# Shaping a minibinder against a DUF1492 protein

Start with a tyrosine, set among leucines and isoleucines, offering both a greasy ring and a polar hydroxyl. It belongs to our target, a DUF1492 domain-containing protein from Facklamia hominis. Every structure here is a model, and whether a swap strengthens, weakens or preserves binding is computed, not measured.

Here is the target: MKVTSNISPFPKQKTLSSTTEDTLIKMLDLSEQINQYIDRVVDLKKEINEAIIALGNEEEKTILEKRYVCFIVWEQIALDMGYSLQNCFKIHKRALSNIEVTS

And here is our starting binder, 93 residues long: DDDDDYGGFGRKLAKKLKKILLSPSKVISTIRLVKTAIKNAKEKDGNLKVASILERILRKYKAILRAVKAGDFLRIIKLHAEVNKLKIELKKQ

Modelled complex:
């Protein structure tokens, strides 16, 4: 009986209305979809490593590595490389285009 | 249309890279559901334990929204791992 007193089964304090339960079910579903996005980010890291090896341009490799392998935010990438955010976005777009051609 | 009009194998990877950005709208929708659940747990159910756990989850999702807008994947991962722990606590109620 010791454990029972810690999580009292009193219905009112432990019972949720159907409205609350329905809302929680929807929230938990969206939360699980967010977990699935996170899993795909991690999985994509492996694909990016393979594609990066094929790139010849060091700036393009560095941008993709920092962004998608190391998960560094864009502002820090810009600081690390001594570039503007706009320049980093240009290199990133070029890198993605070159992955399409090179890979 | 963003970049779908360019073909090739790398276009599929580029498309995947664009889709790994977690949509702010999905996080915003989650925030709305958590806010509604907090209100209902307090006002309809009188369940302050559930409401307290949900308030902690809400704070995490607000921080996740900021991390999504900043593109901070590591922060998203860390914060959502904490949400997952709070979901376990919630399910015990």

That tyrosine is target Y68. Each trial makes swaps in the template, the best binder up to that point.

## 1. G10Y + N84H

Binder G10, in helix 1, grazes target L96, I99 and E100, while N84, in helix 4, hydrogen-bonds to target N35. Should G10Y + N84H be adopted, the target is predicted to be held far more weakly. No reliable complex emerges. A ring may not fit where glycine sat, but the histidine could equally be responsible.

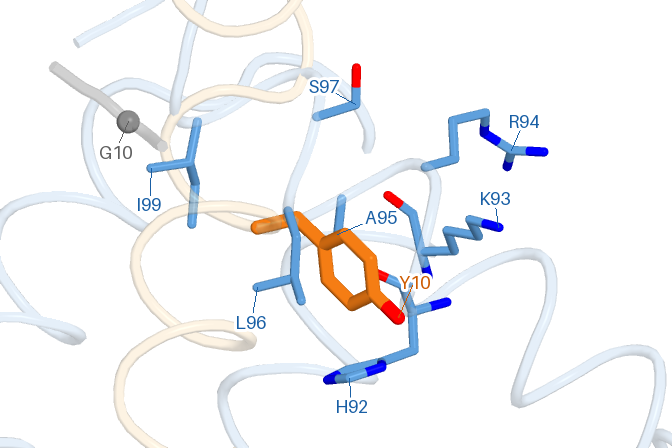
G10Y laid onto the template's pose near target L96 and I99, with the old side chain gray, the new one orange and target residues blue. These views use one predicted model apiece and draw its polar contacts as dashes; the text follows the consensus of the predictions, so the two can differ.

## 2. G10R + K26T + N40Y

G10 changes again. In helix 2, binder K26 hydrogen-bonds to target Q33 and leans on I34 and Y37; binder N40 brushes target T19, T20 and T23. Against the template, this trio likely loses heavily on binding. The pose is uncertain. Crowding at position 10 would fit both trials, though neither isolates it.

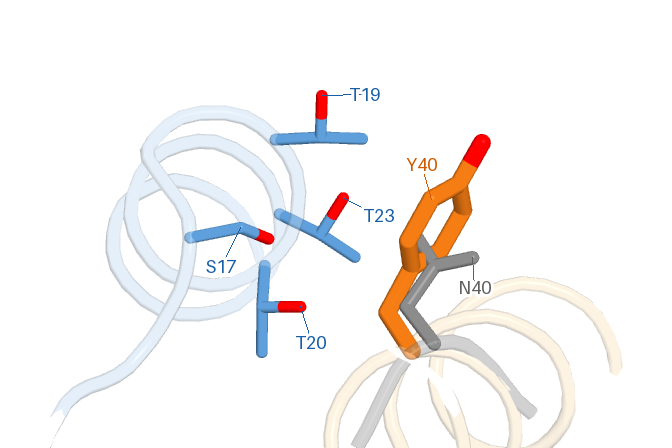
N40Y laid onto the template's pose beside target T19, T20 and T23.

## 3. D72T

Binder D72, in the loop before helix 4, rests against target V73. For the D72T variant, predicted affinity falls sharply. Threonine hardly reaches V73, and contacts with target L16, I34 and I38 disappear elsewhere. Such scattered losses suggest that aspartate helps set the loop's shape, and with it the placement of the helices.

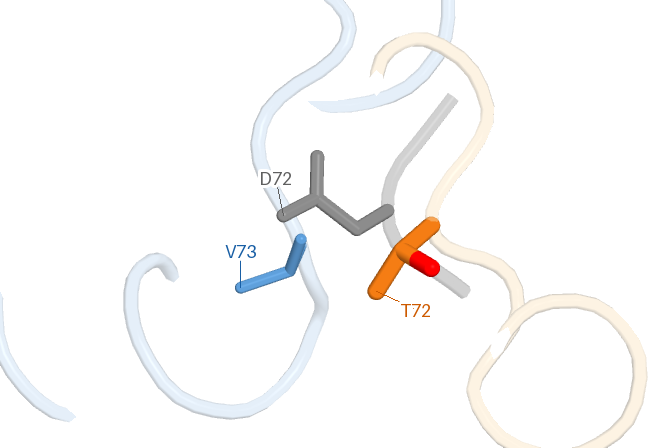
D72T beside target V73.

## 4. L22F + Y61W

Let's talk about L22F + Y61W. Binder loop residue L22 lies against target I34 and Y37; Y61, in helix 3, touches target I34 and hydrogen-bonds to S31. The pair is predicted to hurt binding badly. The model finds no convincing arrangement, perhaps because two larger side chains compete for room around I34.

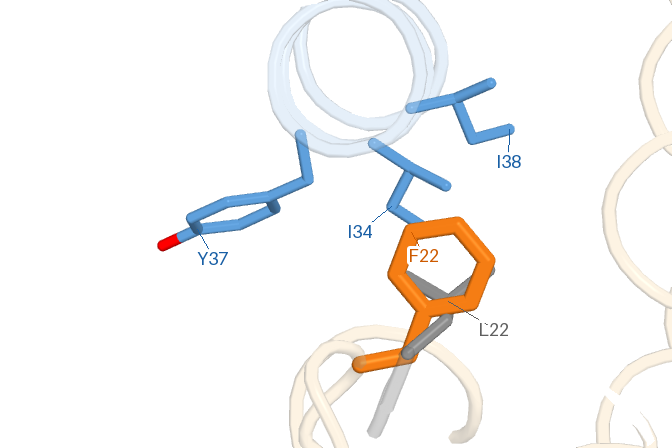
L22F near target I34, Y37 and I38.

## 5. G7E + L21V + K26Q

Binder loop residues G7 and L21 have no lasting target contact, while K26 meets target Q33, I34 and Y37. Flag on this trio: a predicted affinity gain. E7 stays free, V21 skims target Y37, and Q26 only brushes Q33. Elsewhere, binder F9 gains target A51 and binder K18 gains target L96, so helix 1 may be better seated. No swap gets sole credit, and all three enter the template.

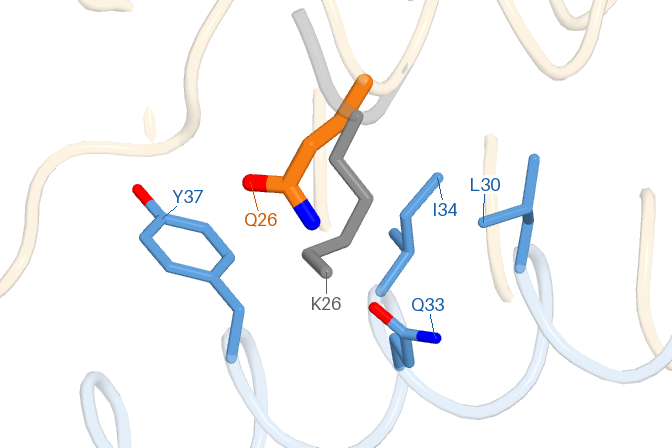
K26Q near target Q33, I34 and Y37.

## 6. A14Y + L54I

Binder A14, in helix 1, touches target E100, and L54, in helix 3, touches target L24. Should A14Y + L54I be adopted, we expect a much weaker hold on the target. We get no trustworthy pose. Tyrosine may overfill alanine's space, or isoleucine's branch near the backbone may disturb helix 3.

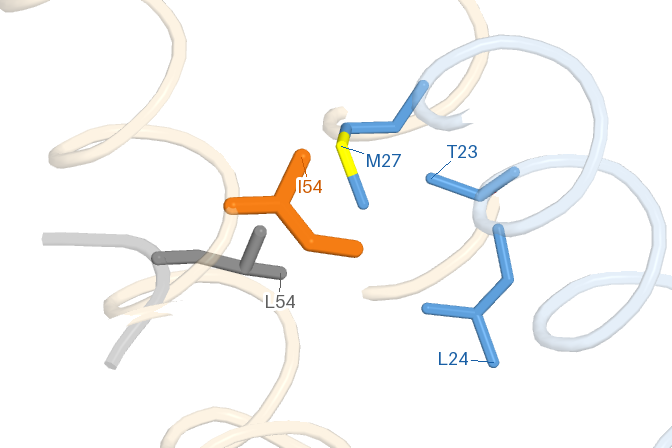
L54I near target T23, L24 and M27.

## 7. L90M

Binder L90, in helix 4, lightly touches target L24 and M27. Against the template, L90M likely ties on binding. Methionine settles onto L24, apparently one greasy side chain serving about as well as another. The template keeps leucine.

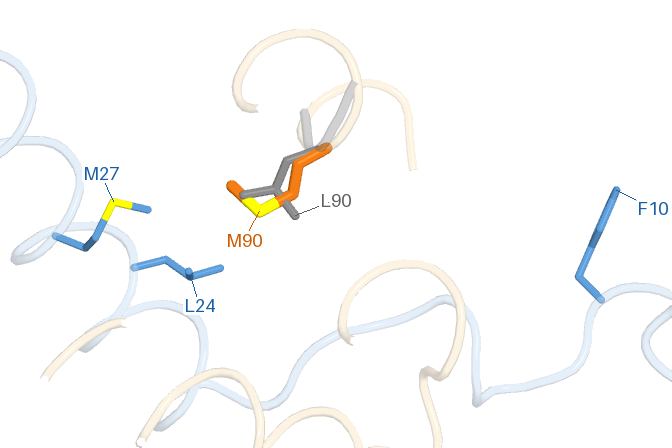
L90M near target L24 and M27.

## 8. S29M + A70L + I77V

Binder S29, in helix 2, grazes target L30; A70, ending helix 3, grazes target V73 and E75; and I77, in helix 4, covers target I38 and F71. For this variant, predicted affinity falls. M29 engages L30 and L70 skims V73, but V77 keeps only I38. Binder F73 also leaves target R67 and Y68 for Y37, I38 and V42. The shorter valine may allow that rearrangement, though it isn't tested alone.

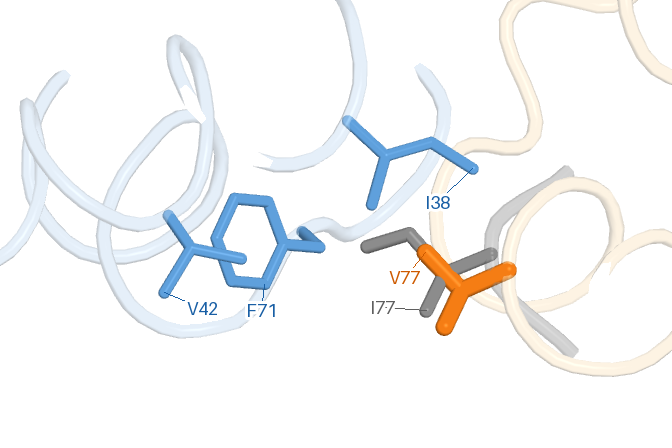
I77V near target I38, V42 and F71.

## 9. Q93K

Let's talk about Q93K. The binder's last residue has no persistent partner on the target. The swap is predicted to hurt binding. Lysine just reaches target K14, and helix 2 loses contacts with target T20, L24 and L30, although binder I20 gains target Y37. Repulsion between the lysines is a possible cause.

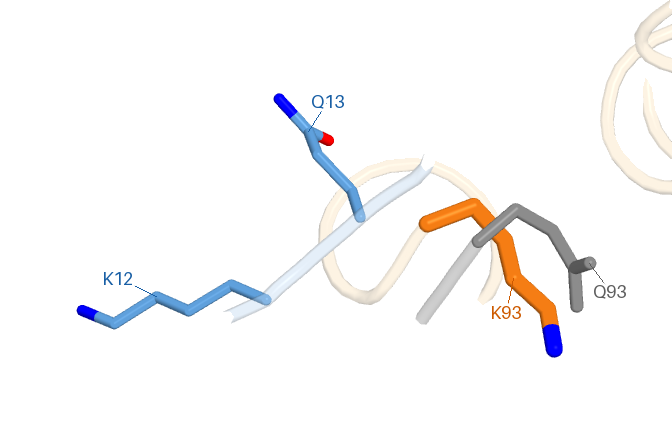
Q93K near target K12 and Q13.

## 10. K91F

Binder K91, late in helix 4, has a glancing contact with target L28. Flag on K91F: a predicted affinity loss. The ring only grazes target L24. Some contacts appear elsewhere, but binder L33 loses target M27 and L30, and binder K18 loses target L96. The added grease probably finds too little to bury against.

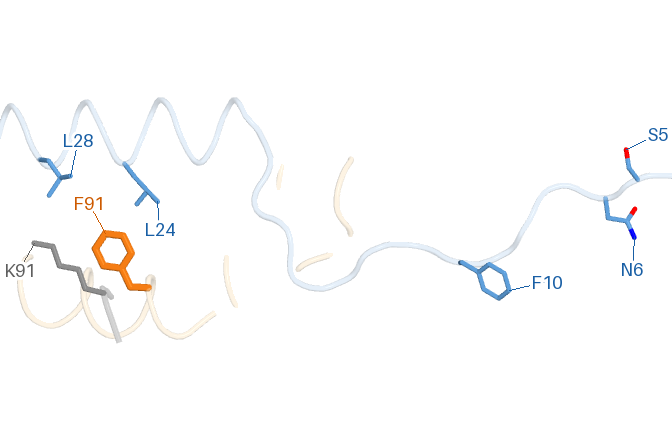
K91F near target F10, L24 and L28.

## 11. Y61I + L74A

Binder Y61 hydrogen-bonds to target S31, and L74, early in helix 4, rests on target F71. Should Y61I + L74A be adopted, the modelled grip becomes far weaker. No dependable pose remains. Losing the hydroxyl or the cover over F71 could matter. Both replacements of Y61 have fared poorly, but each had company.

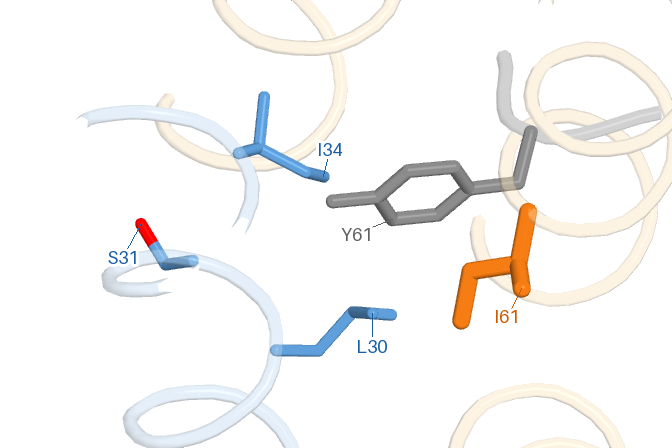
Y61I near target L30, S31 and I34.

## 12. A14D + D45N

Binder A14 touches target E100. D45, in helix 2, touches target L16 and hydrogen-bonds to T20 and to both the backbone and side chain of S17. Against the template, this pair likely loses badly on binding. The complex cannot be placed reliably. D14 may repel E100, and neutral N45 may accept those hydrogen bonds less well.

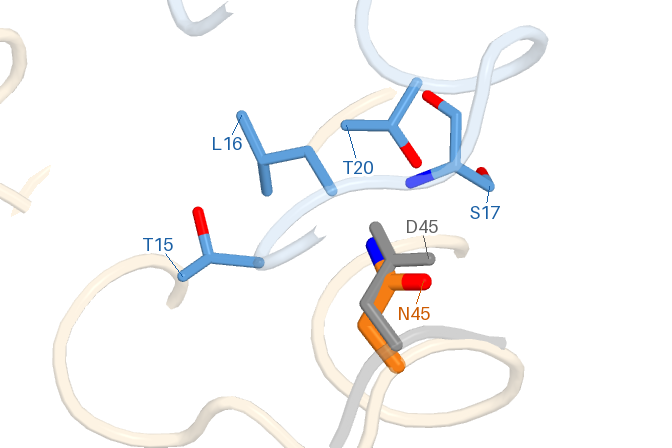
D45N laid onto the template's pose near target L16, S17 and T20.

## 13. L17I

Binder L17, in helix 1, nestles among target L44, I48, Y68 and L96. For the L17I variant, predicted affinity rises. Isoleucine gives up I48 but keeps the others, and binder K16 now lies against target E47. Since only shape changes, a better fit in this hydrophobic patch seems likely. I17 joins the template.

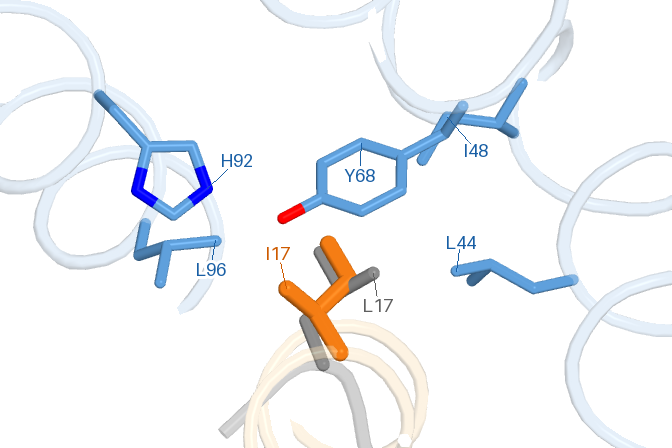
L17I among target L44, I48, Y68 and L96.

## 14. L33F + T36V

Let's talk about L33F + T36V, both in helix 2. Binder L33 spans target T23, K26, M27 and L30, and T36 touches target T23. The pair leaves predicted binding about unchanged. Both keep their partners, while binder F9 loses target E47. This surface seems to tolerate extra hydrophobicity without rewarding it, and the template stands.

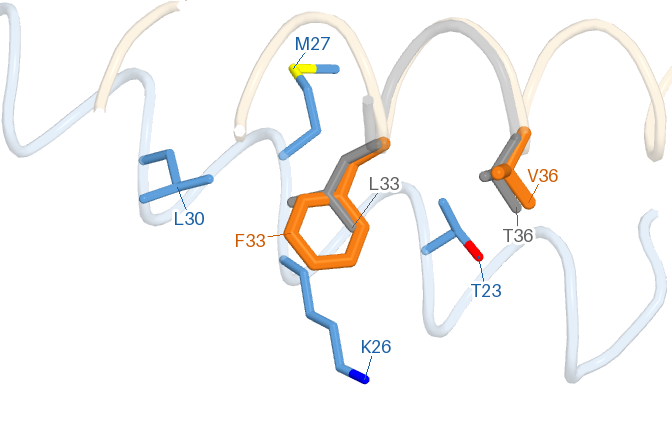
L33F + T36V along target T23, K26, M27 and L30.

## 15. I17H + N40S + D45N

Binder I17 contacts target L44, Y68 and L96; N40 brushes target T19, T20 and T23; and D45 bonds to target S17 and T20. Flag on this trio: a large predicted affinity loss. The binder shifts. H17 hydrogen-bonds to Y68 but abandons both leucines, S40 only skims T19, and N45 lets go. A new hydrogen bond probably cannot repay losses at two separate anchors.

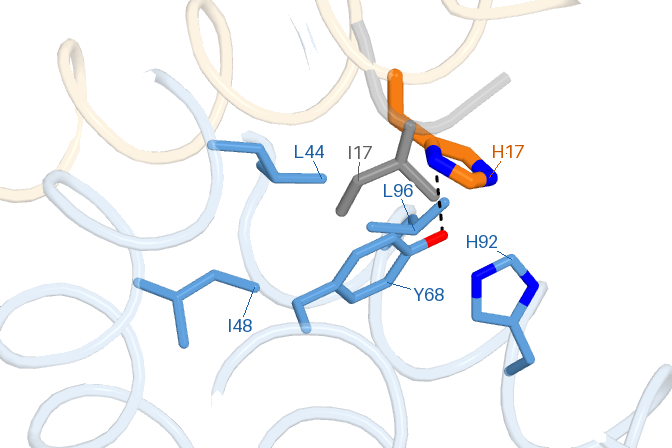
I17H near target L44, Y68 and L96.

## 16. F9Y + K87I

Binder F9, in helix 1, lies on target E47, E50 and A51. K87, in helix 4, touches target L28 and hydrogen-bonds to S31. Should F9Y + K87I be adopted, we expect the target to be held more tightly. Y9 keeps A51 and hydrogen-bonds to the backbone of E47, while I87 meets target M27. Either the hydroxyl or the greasy contact could outweigh the losses, which include binder K18's salt bridge to target E100. Both swaps go forward.

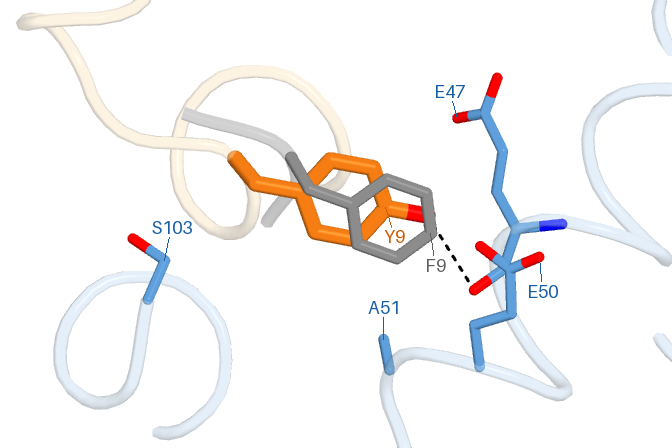
F9Y near target E47, E50 and A51.

## 17. I17T + D45E + Q93S

Binder I17 sits against target L44, Y68 and L96, D45 bonds to target S17, and Q93 now grazes target K14, T15 and L16. Against the template, this trio likely loses by a wide margin on binding. T17 loses Y68, E45 keeps its bond, and S93 drifts free. A small polar residue may underfill the patch at position 17, though the other swaps could contribute.

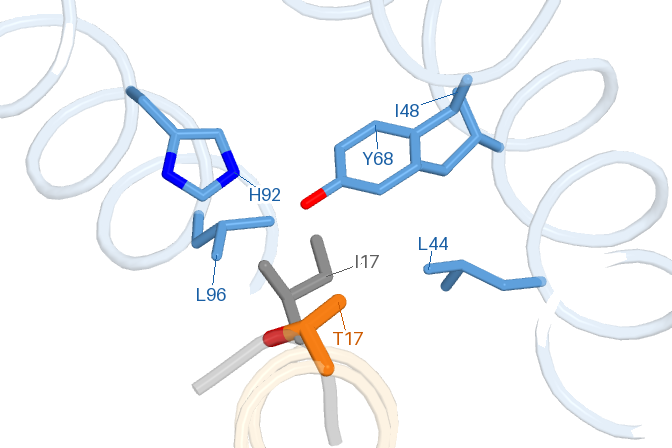
I17T near target L44, Y68 and L96.

## 18. I20Q

Binder I20, in the loop after helix 1, contacts target Y37, R40 and L44. For the I20Q variant, predicted affinity falls. Glutamine trades R40 for V41. Helix 2 both gains and loses contacts, while binder Y9 loses target A51. A polar amide probably suits this largely hydrophobic surface less well.

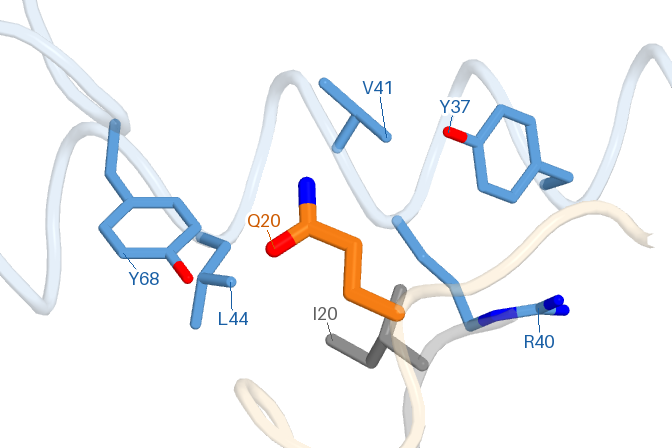
I20Q near target Y37, R40, V41 and L44.

## What this target wants

The best design comes from trial 16 and carries G7E + F9Y + L17I + L21V + K26Q + K87I. Its modelled interface is confident, and it is predicted to bind far better than the start.

Here is its sequence: DDDDDYEGYGRKLAKKIKKIVLSPSQVISTIRLVKTAIKNAKEKDGNLKVASILERILRKYKAILRAVKAGDFLRIIKLHAEVNKLIIELKKQ

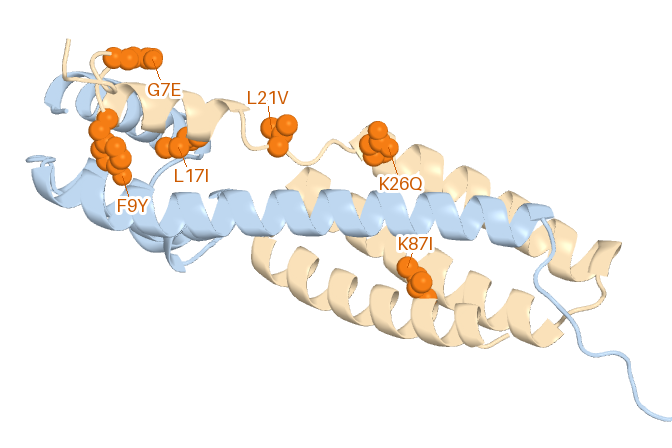
The final complex, with the target pale blue, the binder pale orange and side chains that differ from the start as orange spheres.

The predictions favor a hydrophobic center. Binder L13, I17 and I20 gather around target L44, with I17 reaching Y68, and single swaps support isoleucine at both 17 and 20. Binder L22, F73, L74, I76 and I77 cover the surface formed by target I34, Y37, I38 and F71, while binder Y61 and I87 meet target M27.

Around that center, the favored design keeps well-placed polar groups: binder Y9 and K16 at target E47, D45 at target S17, and H80 and N84 at target N35 and S31. Aspartate is preferred to threonine at binder position 72.

The predictions argue against lysine at 93 and phenylalanine at 91. More tentatively, since those swaps came in groups, they favor keeping binder positions 10 and 14 small, avoiding polar residues at 17, and leaving D45 and Y61 alone.